Client: A tyrosine sits among polar residues on the strands of my target, a TraQ conjugal transfer family protein from Aureivirga. How does my antibody Fv meet that surface?

Target: MRKYMIYLVLSVLFLMSCNSDDENPNFSITASYYQNIIVNTDTEIEVLIIPVENSIDSVYYYSYQLNGAGQVRIKDGDELQPGDEFETERLTSAFIFTPTQLGANYLNFTIHNNNSSREFEIFYDVIAE

Starting Fv: VH: EVQLVESGGGLVKPGGSLKLSCTASGFIFKIWDMSWVRQTPEKRLEWVAFISKGGSKKYYPDTVKGRFTISRDNAENTLYLQMSSLKSEDTAIYYCARLQAKTLAYWGLGTTLTVSS VL: DIQMTQSPSSLSASLGGRVTITCKASQDISFRLAWYQHKPGKGPRLLIHYATSLQPGIPSRFSGSGSGRDYSFSISNLEPEDVATYYCLQFYSGFSFGAGTKLELK

A model of the two together, with the target as the first chain:
């Protein structure tokens, strides 16, 4: 029986993403994911967008880059290629990462609207079954 | 479609000054960090300036620090490079580039600066 | 400053062949490396980001690999459109480019 270790990242604010944003951003993000994951096994990434009070932006764009190997798709949806944009009006979005390379994998997400952009990076330790 | 169009290149004598412009279209300019990169006659690529999306953070390599100033006008979707105390070593094709995911993802067509007596 | 040593400076290869270009960093850059294609009269084109991520619209015959200080870029099934100069870029600390590799077809 496999043991799962759950890491909950309560908030990924702009300062933690190493972005050089010098404007007041009009949203923040929180991401939830596992860091120790199993090769060839689906793992979920859940992202919550928290708009500032009175934000007029309703559309958000996601894209990713990967150092490692695997597939990223929208949960219950299509595969994304690195650099492809996923457009949504939802504040909560879920993605599935299926790693195919053991060891360190890095997944960088960029999220933007018409007024701000944010980035965050996930480090994965991918292990054998 | 992301488009970046540089202008303002030309022939300048050593010690002179020149201001390059880069007009952006096809994307929301104000939310992206920008850079200038040059290609020397020897076909080397050299980073020369960075500016944050809001304009408050600017970085330069030592080779141009104090002589070059990057700036942007987010209302006009335009990036600038003010160059002064120009040297023959500054002769190059100058490109503006948009950052995404920490690298230079989109580049313009370039504008040529020649510094010669 | 991080120095990038790119090899070779030039290549000549046949249609349908395979070439490999390498970049060595002066320190560990933790996969913060990109590969660009540059053709005269155009701006450089991002091919591979984060050492291994093939960008949208780039054919799968392009690939990247490597870790630490040592990185490789390969083109398989060479086509005439691949005639260009190729550059690596580290973005771990500032930006530093390799010297470039000019690819020609025989």
């Amino acid at each position: 029986m496999r043991k799962y270790m759950i890491y909950l990242v309560l908030s990924v604010l702009f300062l933690m993403s190493c972005n050089s944003d010098d404007e007041n951003p009009n949203f923040s993000i929180t991401a939830s994911y596992y860091q120790n994951i199993i090769v060839n096994t689906d793992t979920e990434i859940e992202v919550l967008i928290i708009p500032v009070e009175n934000s007029i932006d309703s559309v958000y764009y996601y894209s990713y880059q990967l150092n490692g190997a695997g597939q990223v798709r929208i949960k219950d949806g299509d595969e994304l290629q690195p650099g492809d944009e996923f457009e949504t009006e939802r504040l909560t979005s879920a993605f599935i990462f299926t790693p195919t390379q053991l060891g360190a994998n890095y997944l960088n997400f960029t999220i933007h609207n018409n007024n701000s952009s944010r980035e965050f990076e996930i480090f994965y330790d991918v292990i054998a079954e | 479609e992301v488009q970046l169009v540089e202008s303002g290149g030309g022939l300048v004598k050593p010690g002179g000054s020149l201001k390059l412009s880069c007009t952006a279209s096809g994307f929301i300019f104000k939310i992206w960090d920008m850079s200038w990169v040059r290609q020397t006659p020897e076909k080397r690529l050299e980073w020369v300036a960075f500016i944050s999306k809001g304009g408050s953070k600017k970085y330069y390599p030592d080779t141009v620090k104090g002589r070059f100033t990057i700036s942007r006008d987010n209302a006009e979707n335009t990036l600038y490079l003010q160059m002064s105390s120009l040297k023959s070593e500054d002769t190059a094709i100058y490109y503006c580039a948009r950052l995404q995911a920490k690298t230079l993802a989109y580049w313009g067509l370039g504008t040529t600066l020649t510094v010669s007596s | 400053d991080i120095q990038m040593t790119q090899s070779p400076s030039s290549l000549s290869a046949s249609l349908g062949g395979r070439v490999t270009i390498t970049c060595k960093a002066s320190q560990d850059i933790s996969f913060r490396l990109a590969w660009y294609q540059h053709k005269p009269g155009k701006g450089p084109r991002l091919l591979i980001h984060y050492a291994t991520s093939l960008q949208p619209g780039i054919p799968s015959r392009f690939s990247g690999s490597g870790s630490g200080r040592d990185y490789s870029f390969s083109i398989s099934n060479l086509e005439p459109e691949d005639v260009a100069t190729y550059y690596c870029l580290q973005f771990y600390s500032g930006f530093s480019f390799g010297a470039g590799t000019k690819l020609e077809l025989k």

Consultant: That tyrosine is target Y106, with each chain numbered sequentially. Light-chain F31 and Y50 rest against it and target N67. Heavy-chain loops cover target T110, H112 and N114 to S117, and reach the acidic D21, D22 and E119. Every structure and binding outcome here comes from computation rather than experiment.

Client: Is the interaction likely to be reinforced by light-chain Y50R?

Consultant: No, likely badly undermined. The tyrosine lies against target L66, N67 and Y106, hydrogen-bonding to E121 and, through its backbone, to N67. The mutant has no reliable pose, but a flexible, charged arginine may be a poor substitute for that ring.

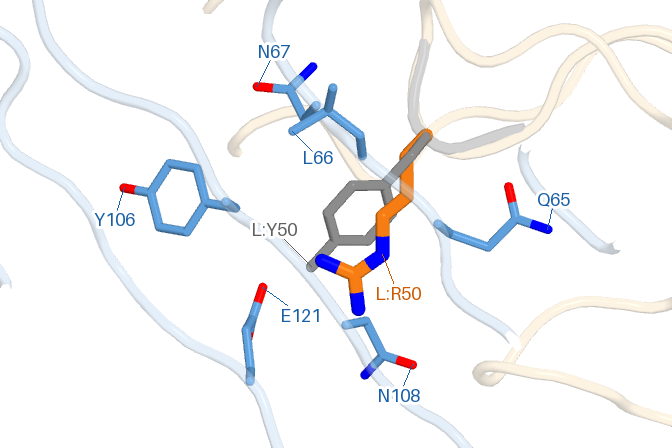
Light-chain Y50R is overlaid on the earlier pose near target N67, Y106 and E121, with the old side chain gray, the new one orange and target residues blue. Throughout, dashed lines are the polar contacts of just the one model drawn; a bond that most other predictions lack is treated as absent in the text.

Client: Which direction does affinity move with heavy-chain S56D?

Consultant: Downward, by prediction. The serine touches target D22 and hydrogen-bonds to it through both backbone and side chain. Where the aspartate settles is uncertain, though repulsion from target D21 and D22 is a plausible cost.

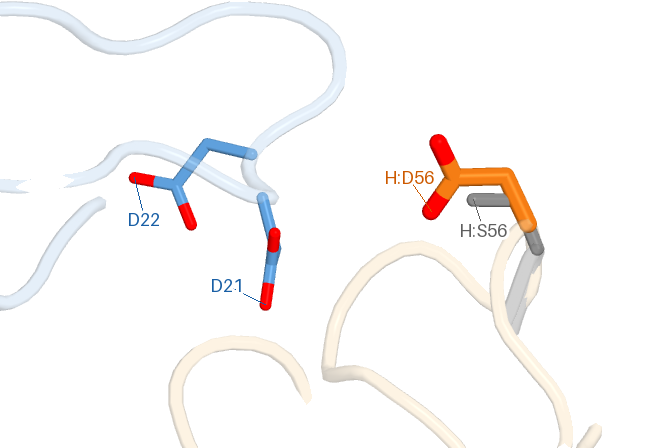
Heavy-chain S56D is shown beside target D21 and D22.

Client: Would heavy-chain G55S hurt how this binder sticks?

Consultant: No, likely no real effect. Glycine only grazes target D22, and serine does the same, so its hydroxyl seems to add nothing useful. The working design keeps glycine.

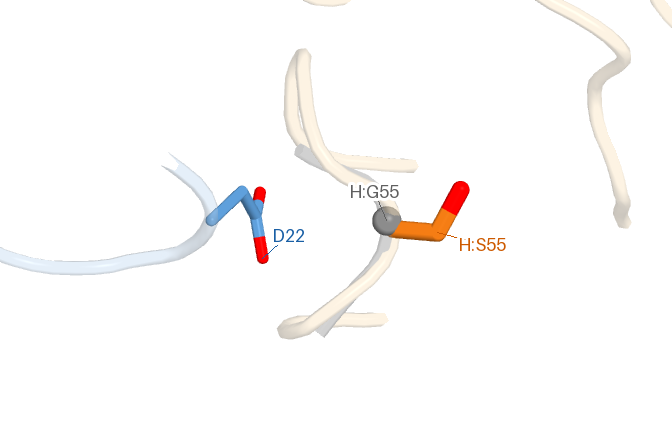
Heavy-chain G55S is shown with target D22.

Client: Is light-chain F31E likely to reinforce the interaction?

Consultant: No, it likely undermines it. Phenylalanine leans on target N67 and Y106, whereas the glutamate cannot be placed with confidence. I infer that a carboxylate cannot replace the broad face of the ring.

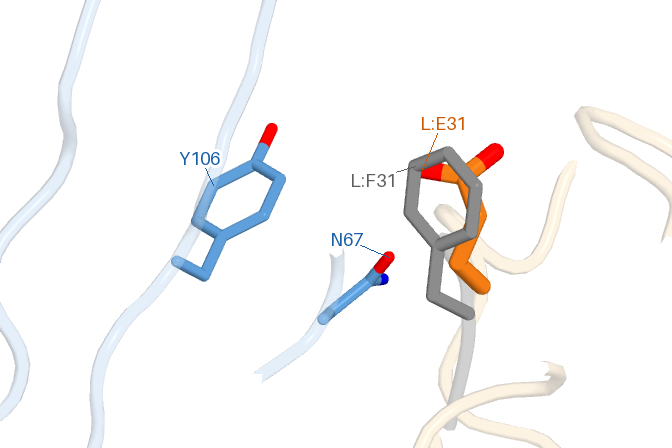
Light-chain F31E appears with target N67 and Y106.

Client: Where does affinity go with heavy-chain W32F?

Consultant: It is predicted to fall. Tryptophan spans target T110 and H112. The mutant's pose is unresolved, but the smaller ring may cover too little of that patch, even though it is still aromatic.

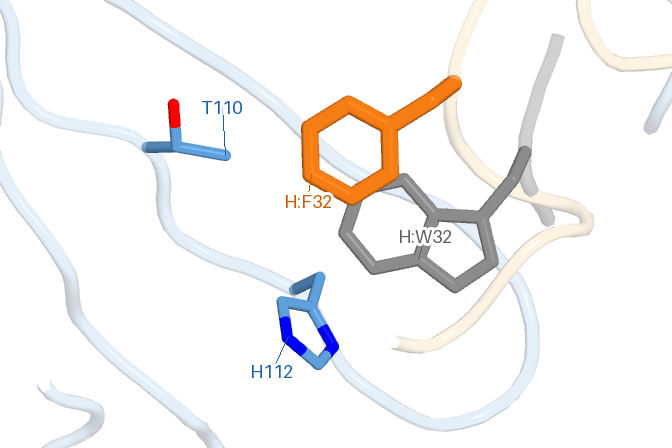
Heavy-chain W32F is drawn beside target T110 and H112.

Client: Would heavy-chain K53V hurt binding?

Consultant: No, it should make little difference. Lysine contacts target D21 and hydrogen-bonds to S117, while valine finds no lasting partner. Elsewhere, heavy-chain I31 and Q100 lose hydrogen bonds to target S117 and S63, and light-chain Y50 trades contact with target L66 for a bond to N108. The lysine's contacts look dispensable, but the mutation is not kept.

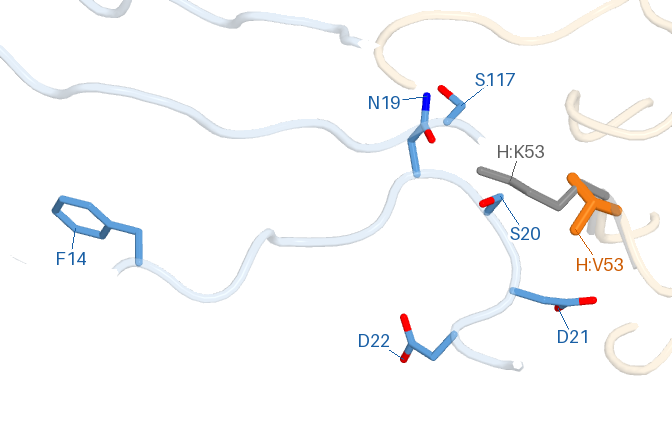
Heavy-chain K53V is shown near target D21, D22 and S117.

Client: Is the interaction likely to be strengthened by light-chain Y50R+S53Y+Q55L?

Consultant: No, likely greatly weakened. This removes the ring against target Y106 and a hydrogen bond to target Q65, and enlarges a serine that skims target Q65, L66 and P82. No dependable pose emerges. Y50R is very damaging alone, so the other mutations cannot be judged here.

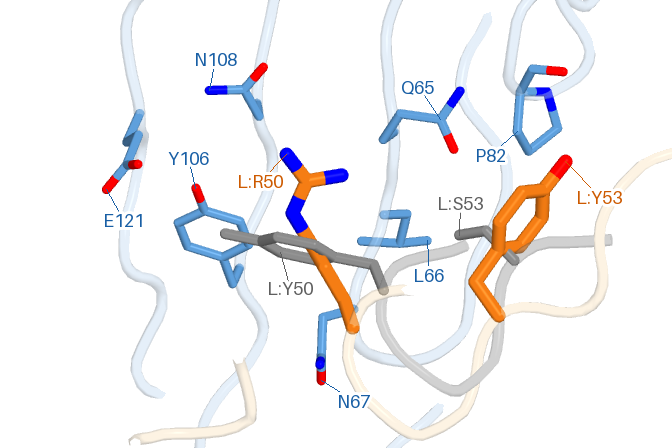
Light-chain Y50R and S53Y appear near target Q65, N67, P82 and Y106.

Client: Which way does affinity move with light-chain P56A?

Consultant: Upward, in the prediction, and it enters the working design. Proline rests on target P82 and G83; alanine instead forms a backbone-to-backbone hydrogen bond with P82. Proline has no amide hydrogen to donate, which may explain the gain. It comes despite heavy-chain K30 losing its packing against target N115, and heavy-chain I31 its backbone bond to target S117.

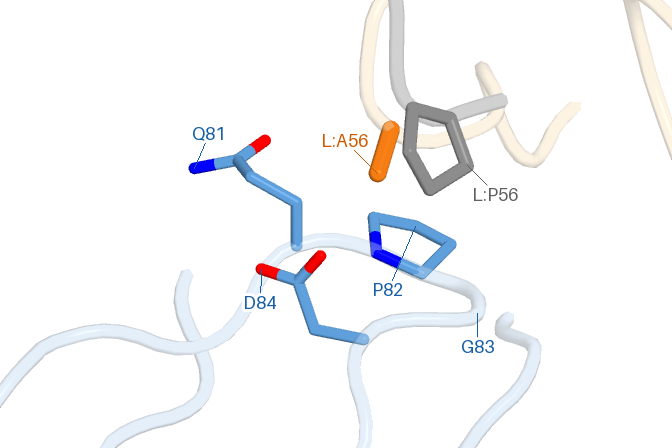
Light-chain P56A is shown beside the target loop from Q81 to D84.

Client: Would heavy-chain I31R+D33N+Q100K hurt the binder's hold?

Consultant: Yes, it's predicted to hurt severely. I31 nestles against target H112, N115 and S116, Q100 hydrogen-bonds to target S63, and D33 has no consistent contact. Lost packing or added positive charge could be responsible, but the mutant's placement is uncertain and no single mutation can be blamed.

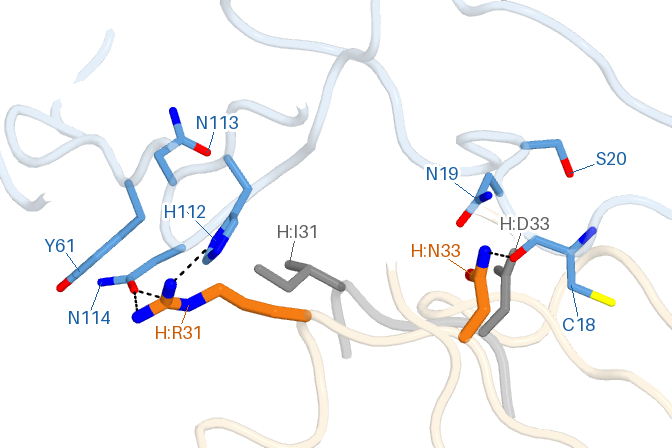
Heavy-chain I31R and D33N appear with target residues including Y61, H112 and N114.

Client: Is heavy-chain A101W likely to reinforce binding?

Consultant: No, it likely weakens it. Alanine hardly reaches the target, while tryptophan presses on target Q65 and G83 and hydrogen-bonds to T110 and, by its backbone, E119. However, light-chain T52 loses its bond to the target L66 backbone, and light-chain S53 its packing against target P82. The bulk may displace that neighboring loop.

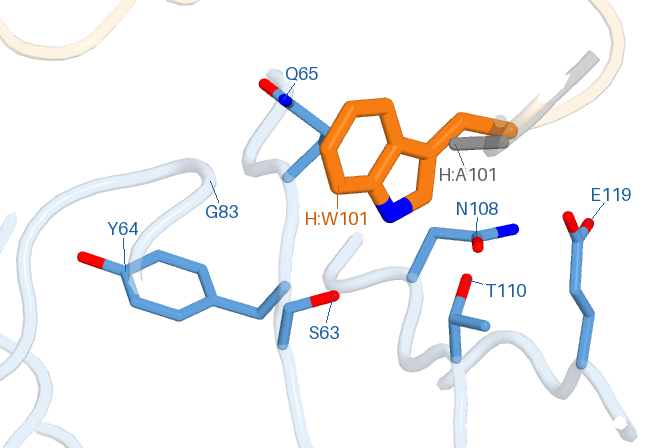
Heavy-chain A101W is drawn among target Q65, G83, T110 and E119.

Client: Which direction does affinity take with heavy-chain L99I + light-chain Y50F+L54G?

Consultant: Sharply upward, as computed, and all three join the working design. Heavy-chain I99 reaches target M16, where leucine has no steady contact. Light-chain F50 keeps the backbone bond to target N67 and sits against Q65 and Y106; the tyrosine it replaces lies on Q65, L66, N67 and N108. Light-chain position 54 only brushes target P82 either way, and heavy-chain K30 loses its bond to target N115. Better nonpolar packing is plausible, but the credit belongs to the set.

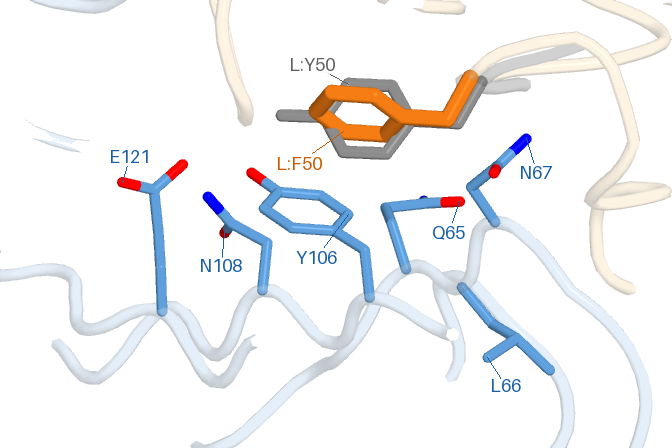
Light-chain Y50F is shown with target Q65, N67, Y106 and N108.

Client: Would light-chain F31H hurt how it sticks?

Consultant: Yes, it's expected to hurt a great deal. Histidine still touches target N67 and adds a hydrogen bond there, but both it and light-chain F50 come off target Y106. Heavy-chain S52 and S56 also lose bonds to target D22. A salt bridge gained between light-chain R32 and target E121 apparently cannot compensate.

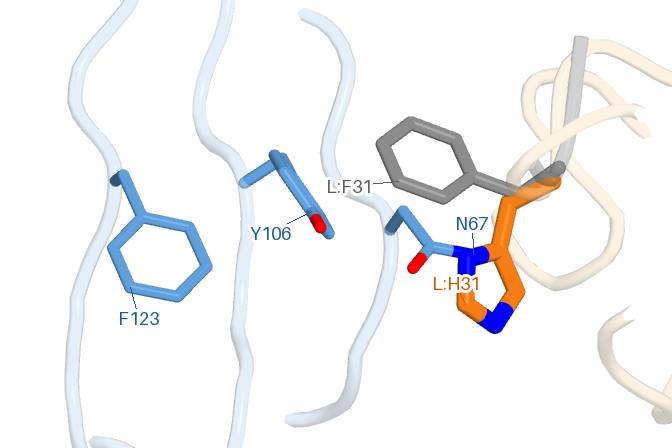
Light-chain F31H appears beside target N67, Y106 and F123.

Client: Is the interaction likely to be reinforced by light-chain Q55L alone?

Consultant: No, likely undermined. Glutamine hydrogen-bonds to target Q65; leucine cannot, and merely skims Q65 and P82. That suggests the polar pairing matters, although the heavy-chain CDR-H2 loop also shifts its hydrogen bonding from target D22 to D21.

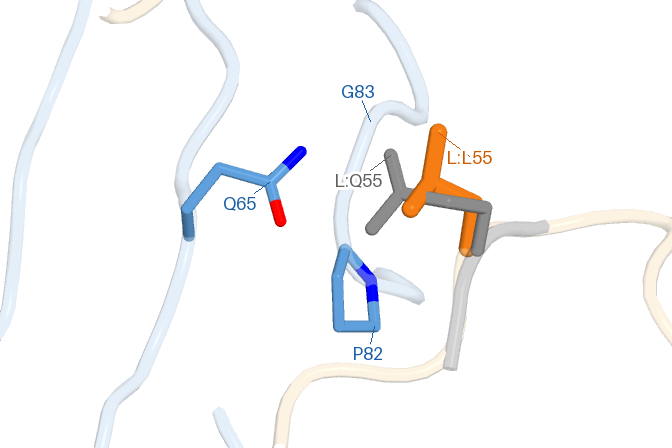
Light-chain Q55L is drawn with target Q65, P82 and G83.

Client: Where does heavy-chain K30Y take the affinity?

Consultant: Downward, by prediction. In the working design, lysine only grazes target E23, N114 and N115. Tyrosine settles against N114 and N115 and bonds to the N114 backbone, while light-chain F50 gains contact with target N108. These added contacts do not explain the decline.

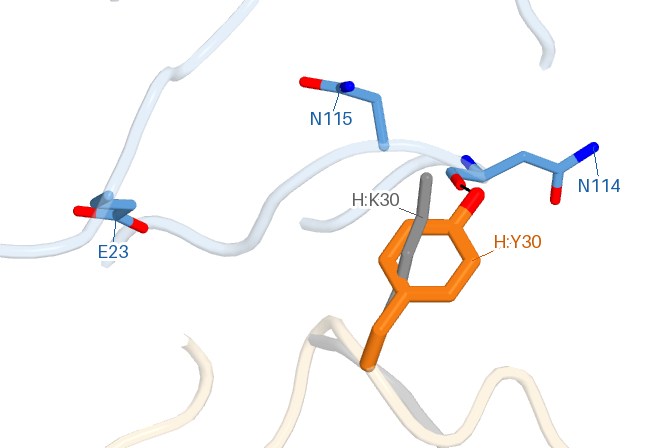
Heavy-chain K30Y is shown near target E23, N114 and N115.

Client: Would heavy-chain I28L + light-chain R32P+F50Y hurt binding?

Consultant: Yes, a large loss is predicted. Leucine keeps isoleucine's contact with target N114. Proline gives up arginine's faint contacts with target Y106, E121 and F123, while tyrosine adds packing against target N67 and a hydrogen bond to Y106. Heavy-chain bonds again move from target D22 to D21. Proline might distort its loop, or the restored hydroxyl might be unfavorable, but this mutant cannot separate those effects.

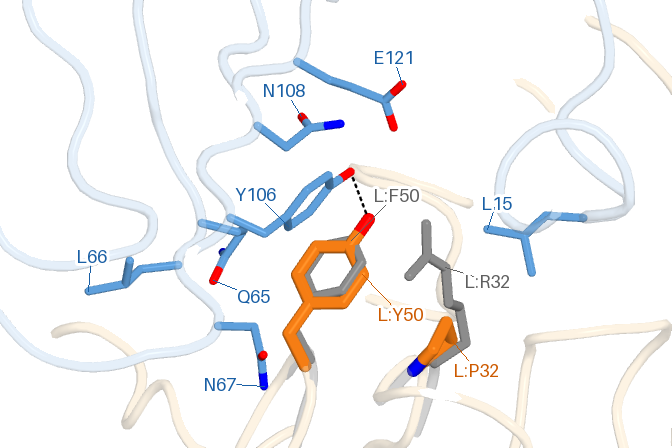
Light-chain F50Y and R32P appear with target Q65, N67, Y106 and E121.

Client: Is light-chain F31Y likely to strengthen the interaction?

Consultant: No, it likely undermines it severely. The ring stays on target N67 and Y106 and gains a hydrogen bond to E121, and light-chain F50 picks up target N108. Farther away, heavy-chain S52 and S56 lose their bonds to target D22. The local contacts don't account for the drop, but glutamate, histidine and tyrosine all fare worse here, suggesting a preference for a nonpolar ring.

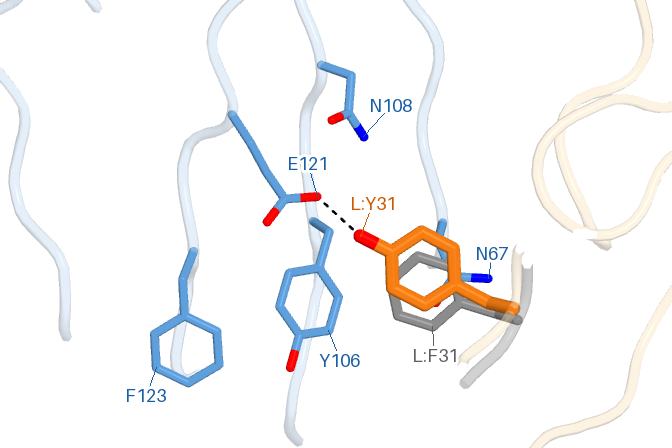
Light-chain F31Y is shown beside target N67, Y106 and E121.

Client: Which direction does affinity move with heavy-chain Q100Y?

Consultant: Upward, as modelled, so the working design takes it. Glutamine by now only brushes target S63. Tyrosine hydrogen-bonds to it and lies across S63, Q65 and T110, probably because a flat ring with a polar tip suits these strands. Heavy-chain K30 also regains its bond to target N115, and light-chain F50 contacts target N108.

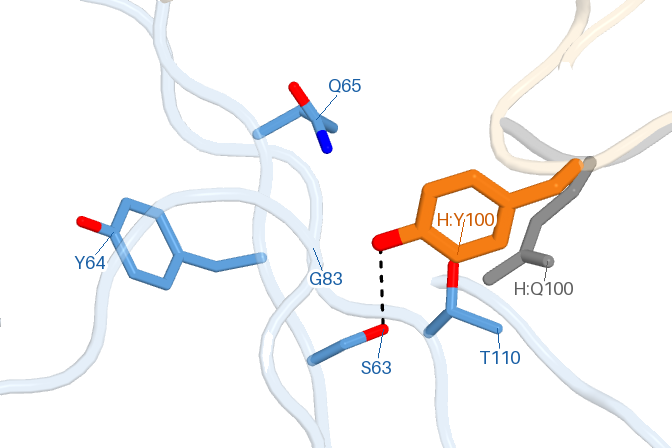
Heavy-chain Q100Y is drawn with target S63, Q65 and T110.

Client: Which design comes out best overall?

Consultant: The one carrying heavy-chain L99I+Q100Y and light-chain Y50F+L54G+P56A. It is predicted to bind far better than the start, with a confidently modelled interface.

Its sequence: VH: EVQLVESGGGLVKPGGSLKLSCTASGFIFKIWDMSWVRQTPEKRLEWVAFISKGGSKKYYPDTVKGRFTISRDNAENTLYLQMSSLKSEDTAIYYCARIYAKTLAYWGLGTTLTVSS VL: DIQMTQSPSSLSASLGGRVTITCKASQDISFRLAWYQHKPGKGPRLLIHFATSGQAGIPSRFSGSGSGRDYSFSISNLEPEDVATYYCLQFYSGFSFGAGTKLELK

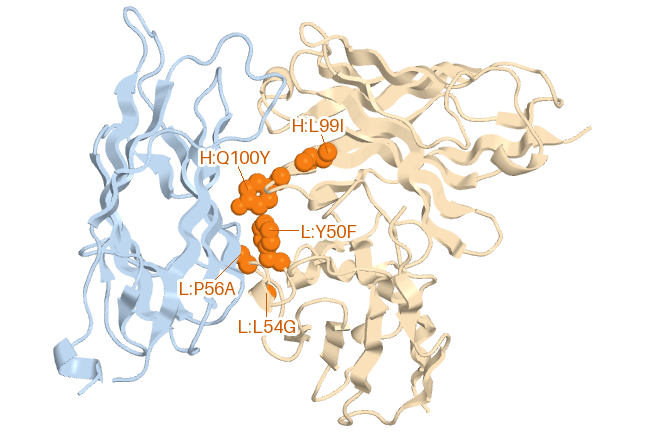
The whole final complex shows the target in pale blue and the binder in pale orange, with side chains that differ from the start as orange spheres.

Client: So what does this target want from a binder?

Consultant: The predictions favor aromatic rings across its strands. Around target N67 and Y106, that means phenylalanine at light-chain 31 and probably 50, although F50 is supported only in combination. Heavy-chain W32 supplies a large ring over target T110 and H112, and heavy-chain Y100 both packs and hydrogen-bonds at target S63.

Around those rings, they favor light-chain Q55 as a polar partner for target Q65, and alanine at light-chain 56, with its backbone free to bond to target P82. The best design also retains heavy-chain I31 against target H112, heavy-chain K102 paired with target E119, and a small, neutral heavy-chain S56 beside the target's aspartates.

They disfavor charge at light-chain 50, polar replacements for light-chain F31, an acid at heavy-chain 56, and large aromatics at heavy-chain 30 or 101. An extra hydrogen bond is not enough by itself, since several mutants gain one and are still predicted to bind less well.